The target is a C-type lysozyme inhibitor domain-containing protein from Rhodobacterales, possibly a single domain of it.

Target sequence: MRLKFSAACIVALACASGAMAETNVPVFGKWDCEIMHFSLDGSTYVVSGQKINVKSVEKIADDAWGAEMTDGYRFAMFDVTADSLIWHSPASGDTFECKRLND

Starting minibinder: MIEEYFKGFDKKSIKKFAEALKEKGAILAKEVSENYSAEEVDFMIKEVFIFLWEVEKNGLEQYKPVIEKFLKRLEEIKKRKQ

A model of the two together, with the target as the first chain:
């Protein structure tokens, strides 16, 4: 069982988080990875002009997130900060360093 | 040698990696300790988190303990190289 977030932290969500839980997901936004750009939110992943529906985006480690598309495609994002991440495809082995694009 | 296990993360790849860890996990850890930089080990740690995530997605939790044991070995190796 993963205990990365306690029940006590969840109980304290009444203030700001009731409507917009996805807005606190640091991997959401637009990202410049040089060789490619992508955008990601709770419903849509856009890469190279292709829109792909999101099934889930979940934290898989302290600074790592996993995204799963409705067609079963999955990718990971590592070393996540407010302004940077490493995008990684387990399927291809590709790894790209990405910078957040302005809004 | 260890890189071959990071070429895919599907059910087949999970089973292959987990069985190798059962058989020769200490040998693989020694290879990592002797041949890879702290940055390379850090990336391997990330790859192992992907395996653990895929284990959950594919219902292969029987492999979780052996993979987690190897993760701990990698974390120790990284600390020694820093």
């Amino acid at each position: 069982m993963r205990l990365k977030f306690s029940a006590a932290c969840i109980v304290a969500l009444a203030c700001a988080s009731g409507a917009m839980a996805e807005t606190n997901v640091p991997v959401f936004g637009k990202w410049d990875c040089e060789i490619m750009h992508f955008s990601l939110d709770g419903s849509t992943y856009v890469v190279s002009g292709q829109k792909i529906n999101v099934k889930s985006v979940e934290k898989i480690a302290d600074d790592a997130w996993g995204a799963e598309m409705t067609d079963g495609y999955r990718f990971a994002m590592f070393d996540v900060t407010a302004d940077s991440l490493i995008w990684h495809s387990p399927a291809s082995g590709d790894t790209f360093e990405c910078k957040r694009l302005n809004d | 040698m260890i890189e071959e296990y990071f070429k895919g993360f599907d059910k087949k790849s999970i089973k292959k990696f987990a069985e190798a860890l059962k058989e020769k996990g200490a040998i693989l850890a020694k290879e990592v300790s002797e041949n890879y930089s702290a940055e390379e080990v850090d990336f391997m740690i990330k790859e192992v988190f992907i395996f653990l995530w895929e284990v959950e997605k594919n219902g292969l939790e029987q492999y979780k303990p052996v993979i987690e044991k190897f993760l701990k070995r990698l974390e120790e190796i990284k600390k020694r190289k820093q």

Every structure and binding effect described here is computed, and however plausible, none has been measured.

Problem: Is Phe43→Trp in the binder predicted to be a gain-of-affinity swap?

Solution: Yes, predicted affinity improves greatly. Phe43, on the binder's third helix, only grazes target His88 and Thr95. Trp43 rests against both and also reaches target Phe78, so its larger ring probably fills space that Phe leaves open. This variant becomes the working design.

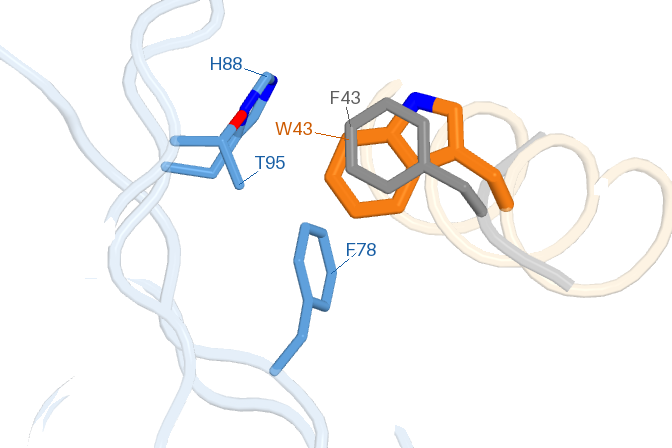
Phe43→Trp beside target Phe78, His88 and Thr95, with the old side chain gray, the new one orange and target residues blue. These views use one predicted model apiece and draw its polar contacts as dashes; the discussion ignores those that don't recur across predictions.

Problem: How does predicted affinity change with Phe9→Ala + Glu54→Ala?

Solution: It falls. In a binder loop, Phe9 lies against target Pro90, which Ala9 only brushes. On helix 3, Ala54 gives up the salt bridge from Glu54 to target Arg74. Either loss could be responsible, and new hydrogen bonds elsewhere do not make up the difference. Neither swap is kept.

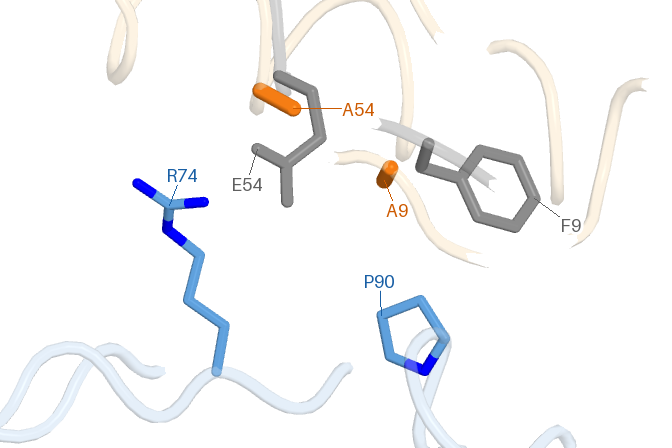
Phe9→Ala + Glu54→Ala, with target Arg74 and Pro90.

Problem: Going by the predictions, should Lys15→Arg + Phe49→Ile be avoided?

Solution: No, the pair boosts modelled binding. Position 15, on helix 2, has no lasting target contact with either residue. On helix 3, Phe49 meets only target Ala61, whereas Ile49 nestles against Ile60, Ala61 and Phe78, although binder Trp43 lets go of Phe78. A compact, branched side chain may suit this nonpolar patch, but the swaps are not tested separately. Both enter the working design.

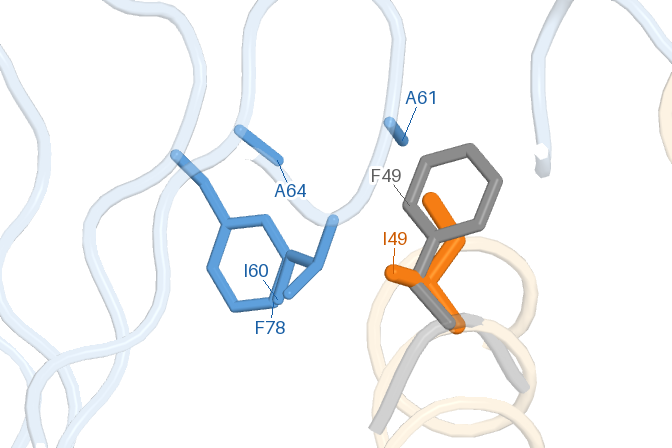
Phe49→Ile among target Ile60, Ala61, Ala64 and Phe78.

Problem: Compared with the working design, does the Glu75→Gln variant have improved predicted binding?

Solution: No, predicted binding declines. The swap removes a negative charge from binder helix 4, but neither residue holds a contact with the target, so the interface offers no explanation. Glu75 stays.

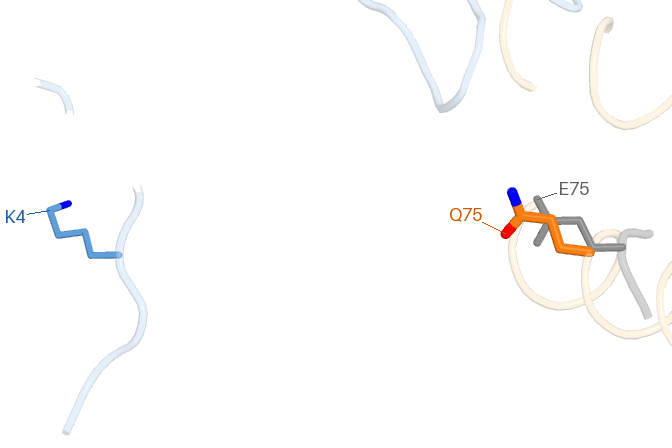
Glu75→Gln, with target Lys4.

Problem: Is Asp42→Asn expected to raise affinity?

Solution: No, it reduces predicted affinity. Asp42, on helix 3, sits near target Asp79, which is also negative. Asn42 removes that apparent repulsion and forms no stable contact of its own. The contacts leave the decline unexplained, and Asp42 is retained.

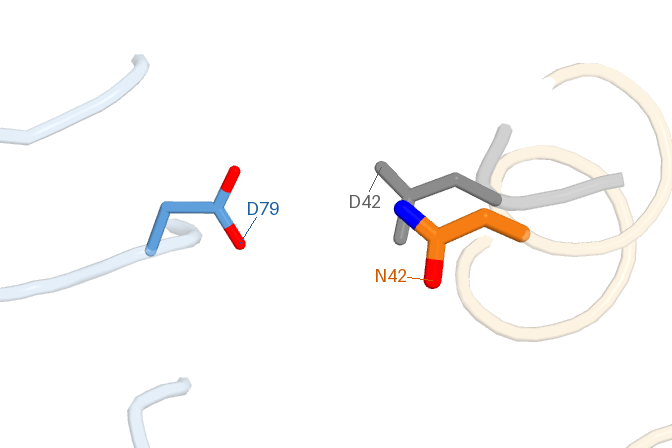
Asp42→Asn near target Asp79.

Problem: What change in predicted affinity results from Ile50→Phe?

Solution: Predicted affinity falls. Ile50, in the middle of the helix 3 binding face, leans on target Phe78 and Pro90. Phe50 keeps Pro90 but trades Phe78 for Ala76. The binder shifts, and its Trp53 loses touch with target Phe75. The ring may be the wrong shape for this spot, and Ile50 remains.

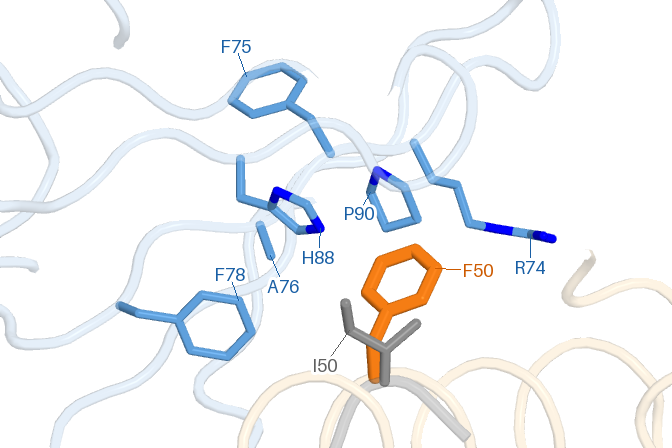
Ile50→Phe, with target residues including Ala76, Phe78, His88 and Pro90.

Problem: Do the predictions argue against Lys46→Asp + Glu75→Pro?

Solution: Yes, modelled binding drops sharply. Lys46, on helix 3, lies along target Phe78 and forms a salt bridge with Asp79. Asp46 still touches Phe78 but sets a negative charge beside Asp79. Position 75 stays off the target, though proline could disturb helix 4. The charge reversal is a likely cause, but both swaps may contribute, and both are discarded.

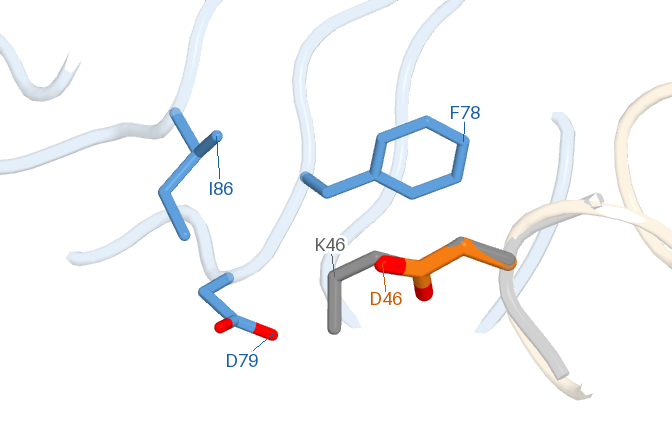
Lys46→Asp beside target Phe78, Asp79 and Ile86.

Problem: Does binder Glu68→Met improve on the working design's predicted binding?

Solution: No, predicted binding declines. This helix 4 position has no persistent target contact as either a charged or a nonpolar residue. The binder settles into a different pose, for reasons the contacts do not reveal. The swap is dropped.

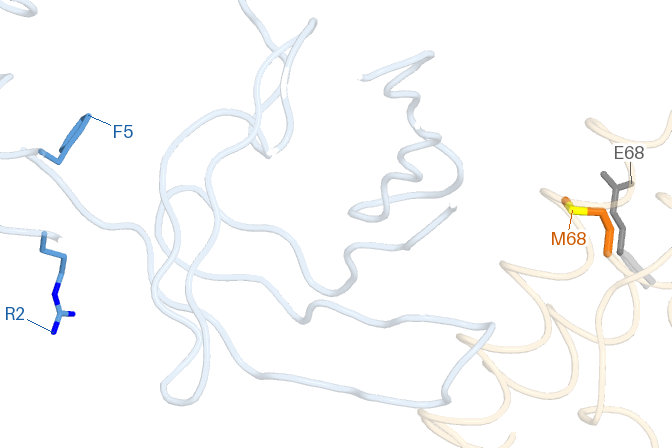
Binder Glu68→Met, with target Arg2 and Phe5.

Problem: Is Trp53→Asn a gain-of-affinity swap in the model?

Solution: No, it greatly reduces predicted affinity. Trp53, on helix 3, hydrogen-bonds to target Glu58 and spreads its rings over Ile60, Gly66, Ala67, Arg74 and Phe75. With Asn53, the binder cannot be placed reliably at all. A small amide presumably cannot replace so broad a surface, and Trp53 stays.

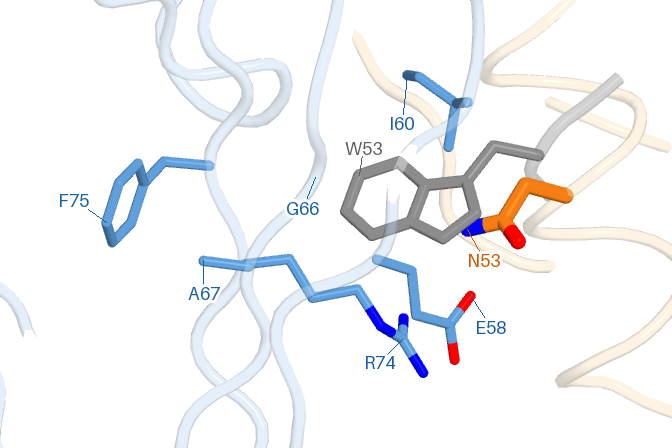
Trp53→Asn, with target Glu58, Ile60, Gly66, Ala67, Arg74 and Phe75.

Problem: What happens to predicted affinity with Leu52→Tyr?

Solution: It falls. Although position 52 is next to Trp53 on helix 3, neither Leu nor Tyr engages the target steadily, so the contacts do not account for the result. The working design keeps Leu52.

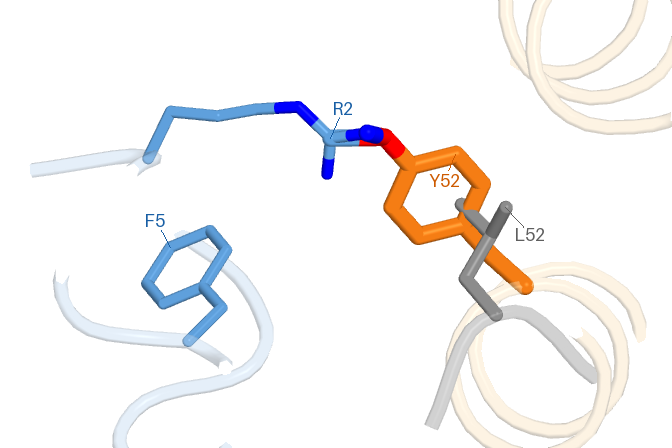
Leu52→Tyr, with target Arg2 and Phe5.

Problem: Should Lys64→Arg + Lys72→Pro be avoided on predicted binding grounds?

Solution: Not necessarily; the pair is about neutral in the model. Both positions are on helix 4, without regular target contact before or after. Arg preserves the positive charge, and proline, usually awkward in a helix, has no evident cost in this pairing. The working design is unchanged.

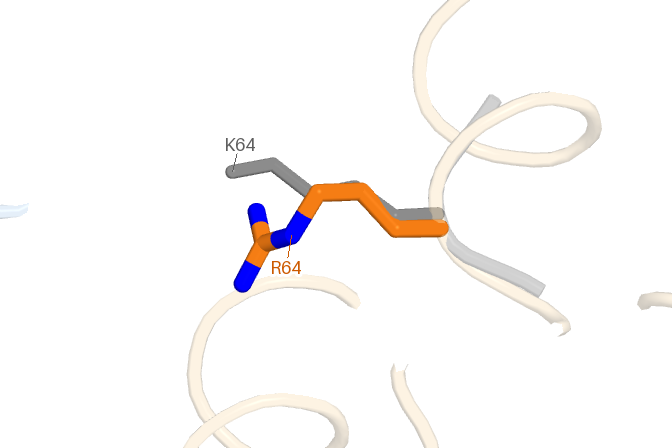
Lys64→Arg, with the old binder laid onto the new pose and no target residue near enough to draw.

Problem: Set against the working design, does the Trp43→Phe variant show better predicted binding?

Solution: No, predicted binding declines. Trp43 lies against target His88 and Thr95, and the smaller Phe holds on to neither. A new hydrogen bond from binder Glu47 to His88 does not compensate. This reversal of the first swap again suggests that the larger ring's reach matters, so Trp43 is kept.

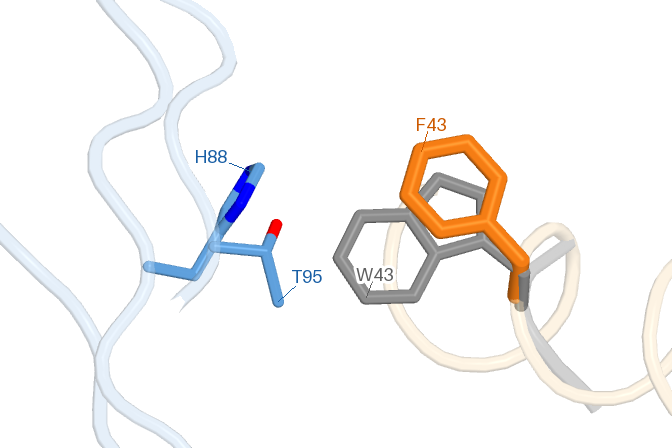
Trp43→Phe beside target His88 and Thr95.

Problem: Is Trp53→Met predicted to increase affinity?

Solution: No, predicted affinity is far lower, and the binder's position becomes uncertain. Met is nonpolar, but it has neither the flat rings that cover the target around Ile60 and Arg74 nor the NH that can bond to Glu58. Hydrophobic character alone seems insufficient, and the swap is rejected.

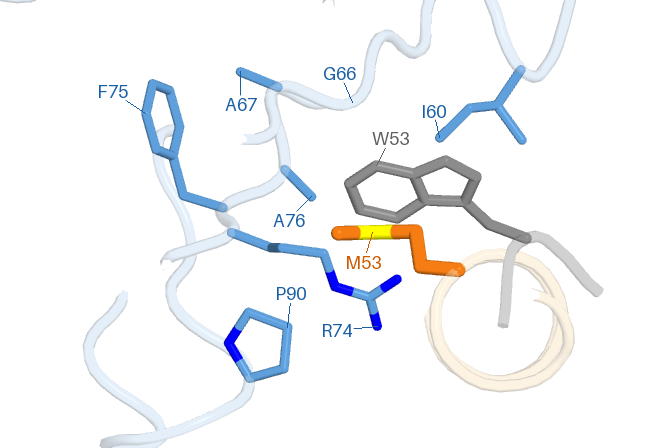
Trp53→Met, with target residues including Ile60, Gly66, Ala67, Arg74 and Phe75.

Problem: How does predicted affinity respond to Lys46→Leu + Glu54→Asp?

Solution: It falls steeply. Leu46 preserves the contact with target Phe78 but cannot pair with Asp79. The shorter Asp54 still forms a salt bridge with target Arg74, while binder Lys57 stops resting on that arginine. As with Asp46, losing the bridge to Asp79 may be costly, though the second swap could share the blame. Neither is adopted.

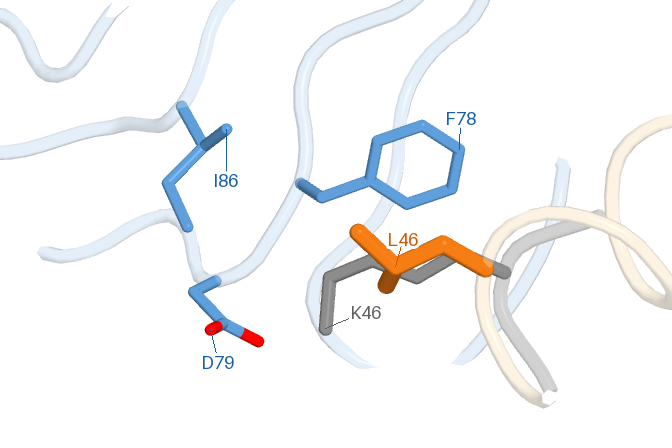
Lys46→Leu beside target Phe78, Asp79 and Ile86.

Problem: Is Glu54→Arg + Glu75→Asp a combination the predictions warn against?

Solution: Yes, modelled binding drops heavily. Arg54 replaces the salt bridge to target Arg74 with two positive charges close together. The pose moves, separating binder Trp53 from target Phe75 and binder Lys57 from Arg74. Repulsion is a plausible cause, but Asp75, though off the interface, cannot be cleared. The working design stands.

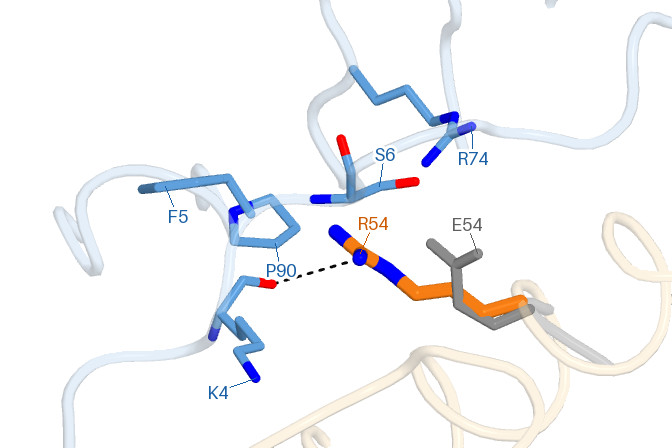
Glu54→Arg, with the old binder laid onto the new pose and target residues including Arg74 and Pro90.

Problem: Relative to the working design, has predicted binding improved in the Trp53→Arg variant?

Solution: No, predicted binding declines severely, and no trustworthy pose emerges. Arg is large and can donate hydrogen bonds, but it brings a flexible, charged chain to the largely nonpolar patch around target Ile60, Gly66 and Ala67. Like Asn and Met, it lacks the broad aromatic face this site appears to need. Trp53 remains.

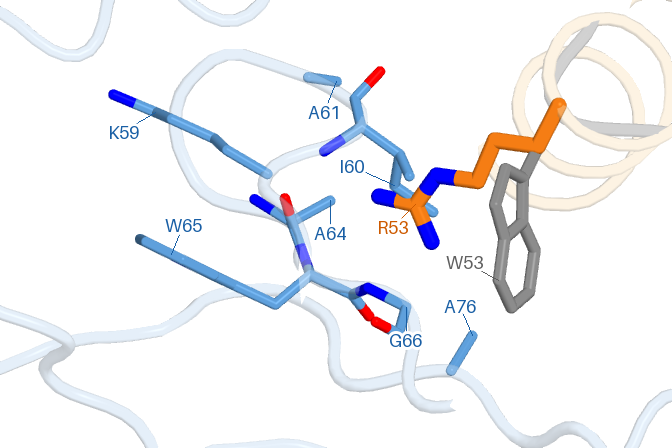
Trp53→Arg, with the variant laid onto the earlier design's pose and target residues including Ile60, Ala61, Gly66 and Ala76.

Problem: Does Glu47→Met count as a predicted gain-of-affinity swap?

Solution: Yes, predicted affinity improves. Glu47, on helix 3, only skims target His88, whereas Met47 settles against it. A flexible, uncharged side chain can probably lie on the histidine ring without the cost of drawing a charge out of water. Met47 joins the working design.

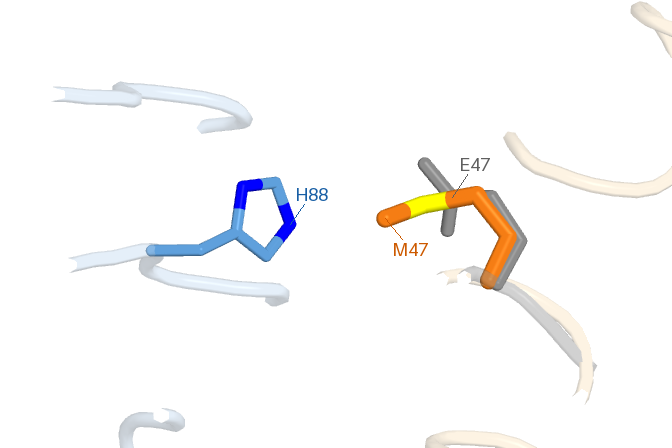
Glu47→Met beside target His88.

Problem: What does Met47→Arg do to predicted affinity?

Solution: Predicted affinity falls a long way. The close contact with target His88 dwindles to a glancing one. Both Glu and Arg fare worse than Met here, which suggests that nonpolar packing serves better than either charge. Met47 stays.

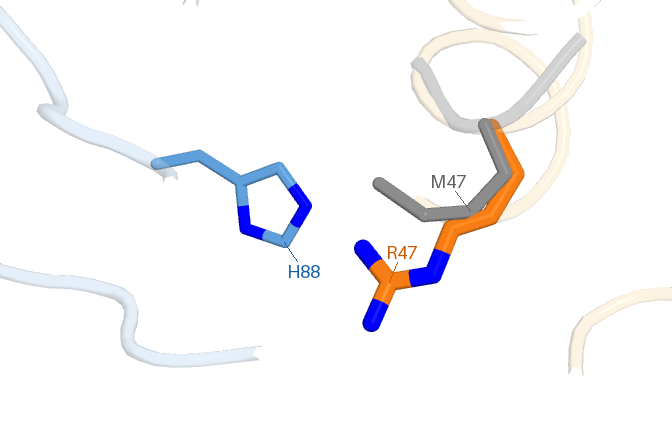
Met47→Arg beside target His88.

Problem: Judging by the model, should Ile50→His + Lys57→Asn be avoided?

Solution: Yes, predicted binding drops markedly. His50 gains target Ala76 and a hydrogen bond to His88, and still touches Pro90, but like Phe50 it loses Phe78. Farther along helix 3, Asn57 stays against target Arg74 but forfeits the salt bridges from Lys57 to target Glu58 and Glu68. The lost packing, the lost charge pairs or both may outweigh the gains. Neither swap is carried forward.

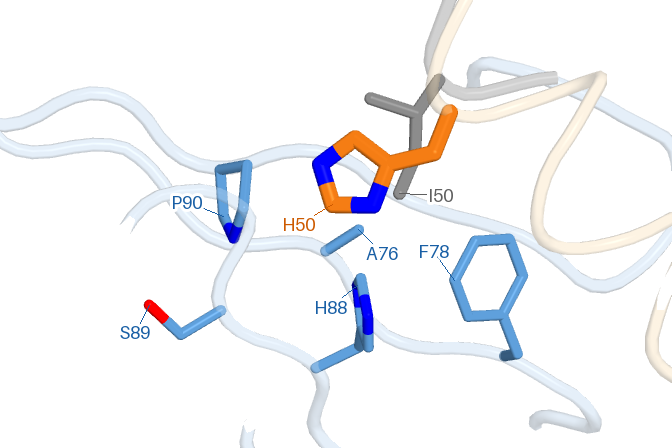
Ile50→His, with target Ala76, Phe78, His88, Ser89 and Pro90.

The best design overall carries Lys15→Arg + Phe43→Trp + Glu47→Met + Phe49→Ile. Its interface is modelled with confidence, and its predicted binding is far better than that of the starting design.

Final sequence: MIEEYFKGFDKKSIRKFAEALKEKGAILAKEVSENYSAEEVDWMIKMVIIFLWEVEKNGLEQYKPVIEKFLKRLEEIKKRKQ

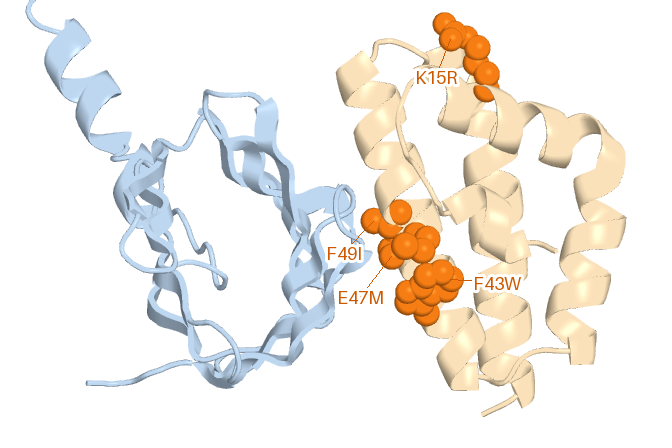
The final complex, with the target pale blue, the binder pale orange and the side chains that differ from the start as orange spheres.

For this target, the predictions favor a helix laid across its strands and anchored by Trp53, which covers the patch around target Ile60, Gly66 and Ala67 and hydrogen-bonds to Glu58. They also favor branched nonpolar side chains at binder positions 49 and 50, against target Ile60, Ala61, Phe78 and Pro90, and Met47 against target His88. Trp is preferred to Phe at position 43, although it shows no steady contact in the final model. Binder Phe9 adds a ring against target Pro90.

Around this core, the favored design matches charges: binder Lys46 with target Asp79, binder Glu54 with target Arg74, and binder Lys57 with target Glu58 and Glu68. Support for these pairs, as for Phe9 and Ile49, comes from combined swaps and is less certain.

The predictions discourage replacing Trp53, putting a ring at position 50 or a charge at 47, and reversing the charge at 46 or 54. They also counsel against assuming that a swap is harmless because it lies off the interface or removes an apparent repulsion, since single swaps at binder positions 42, 52, 68 and 75 all lower predicted binding.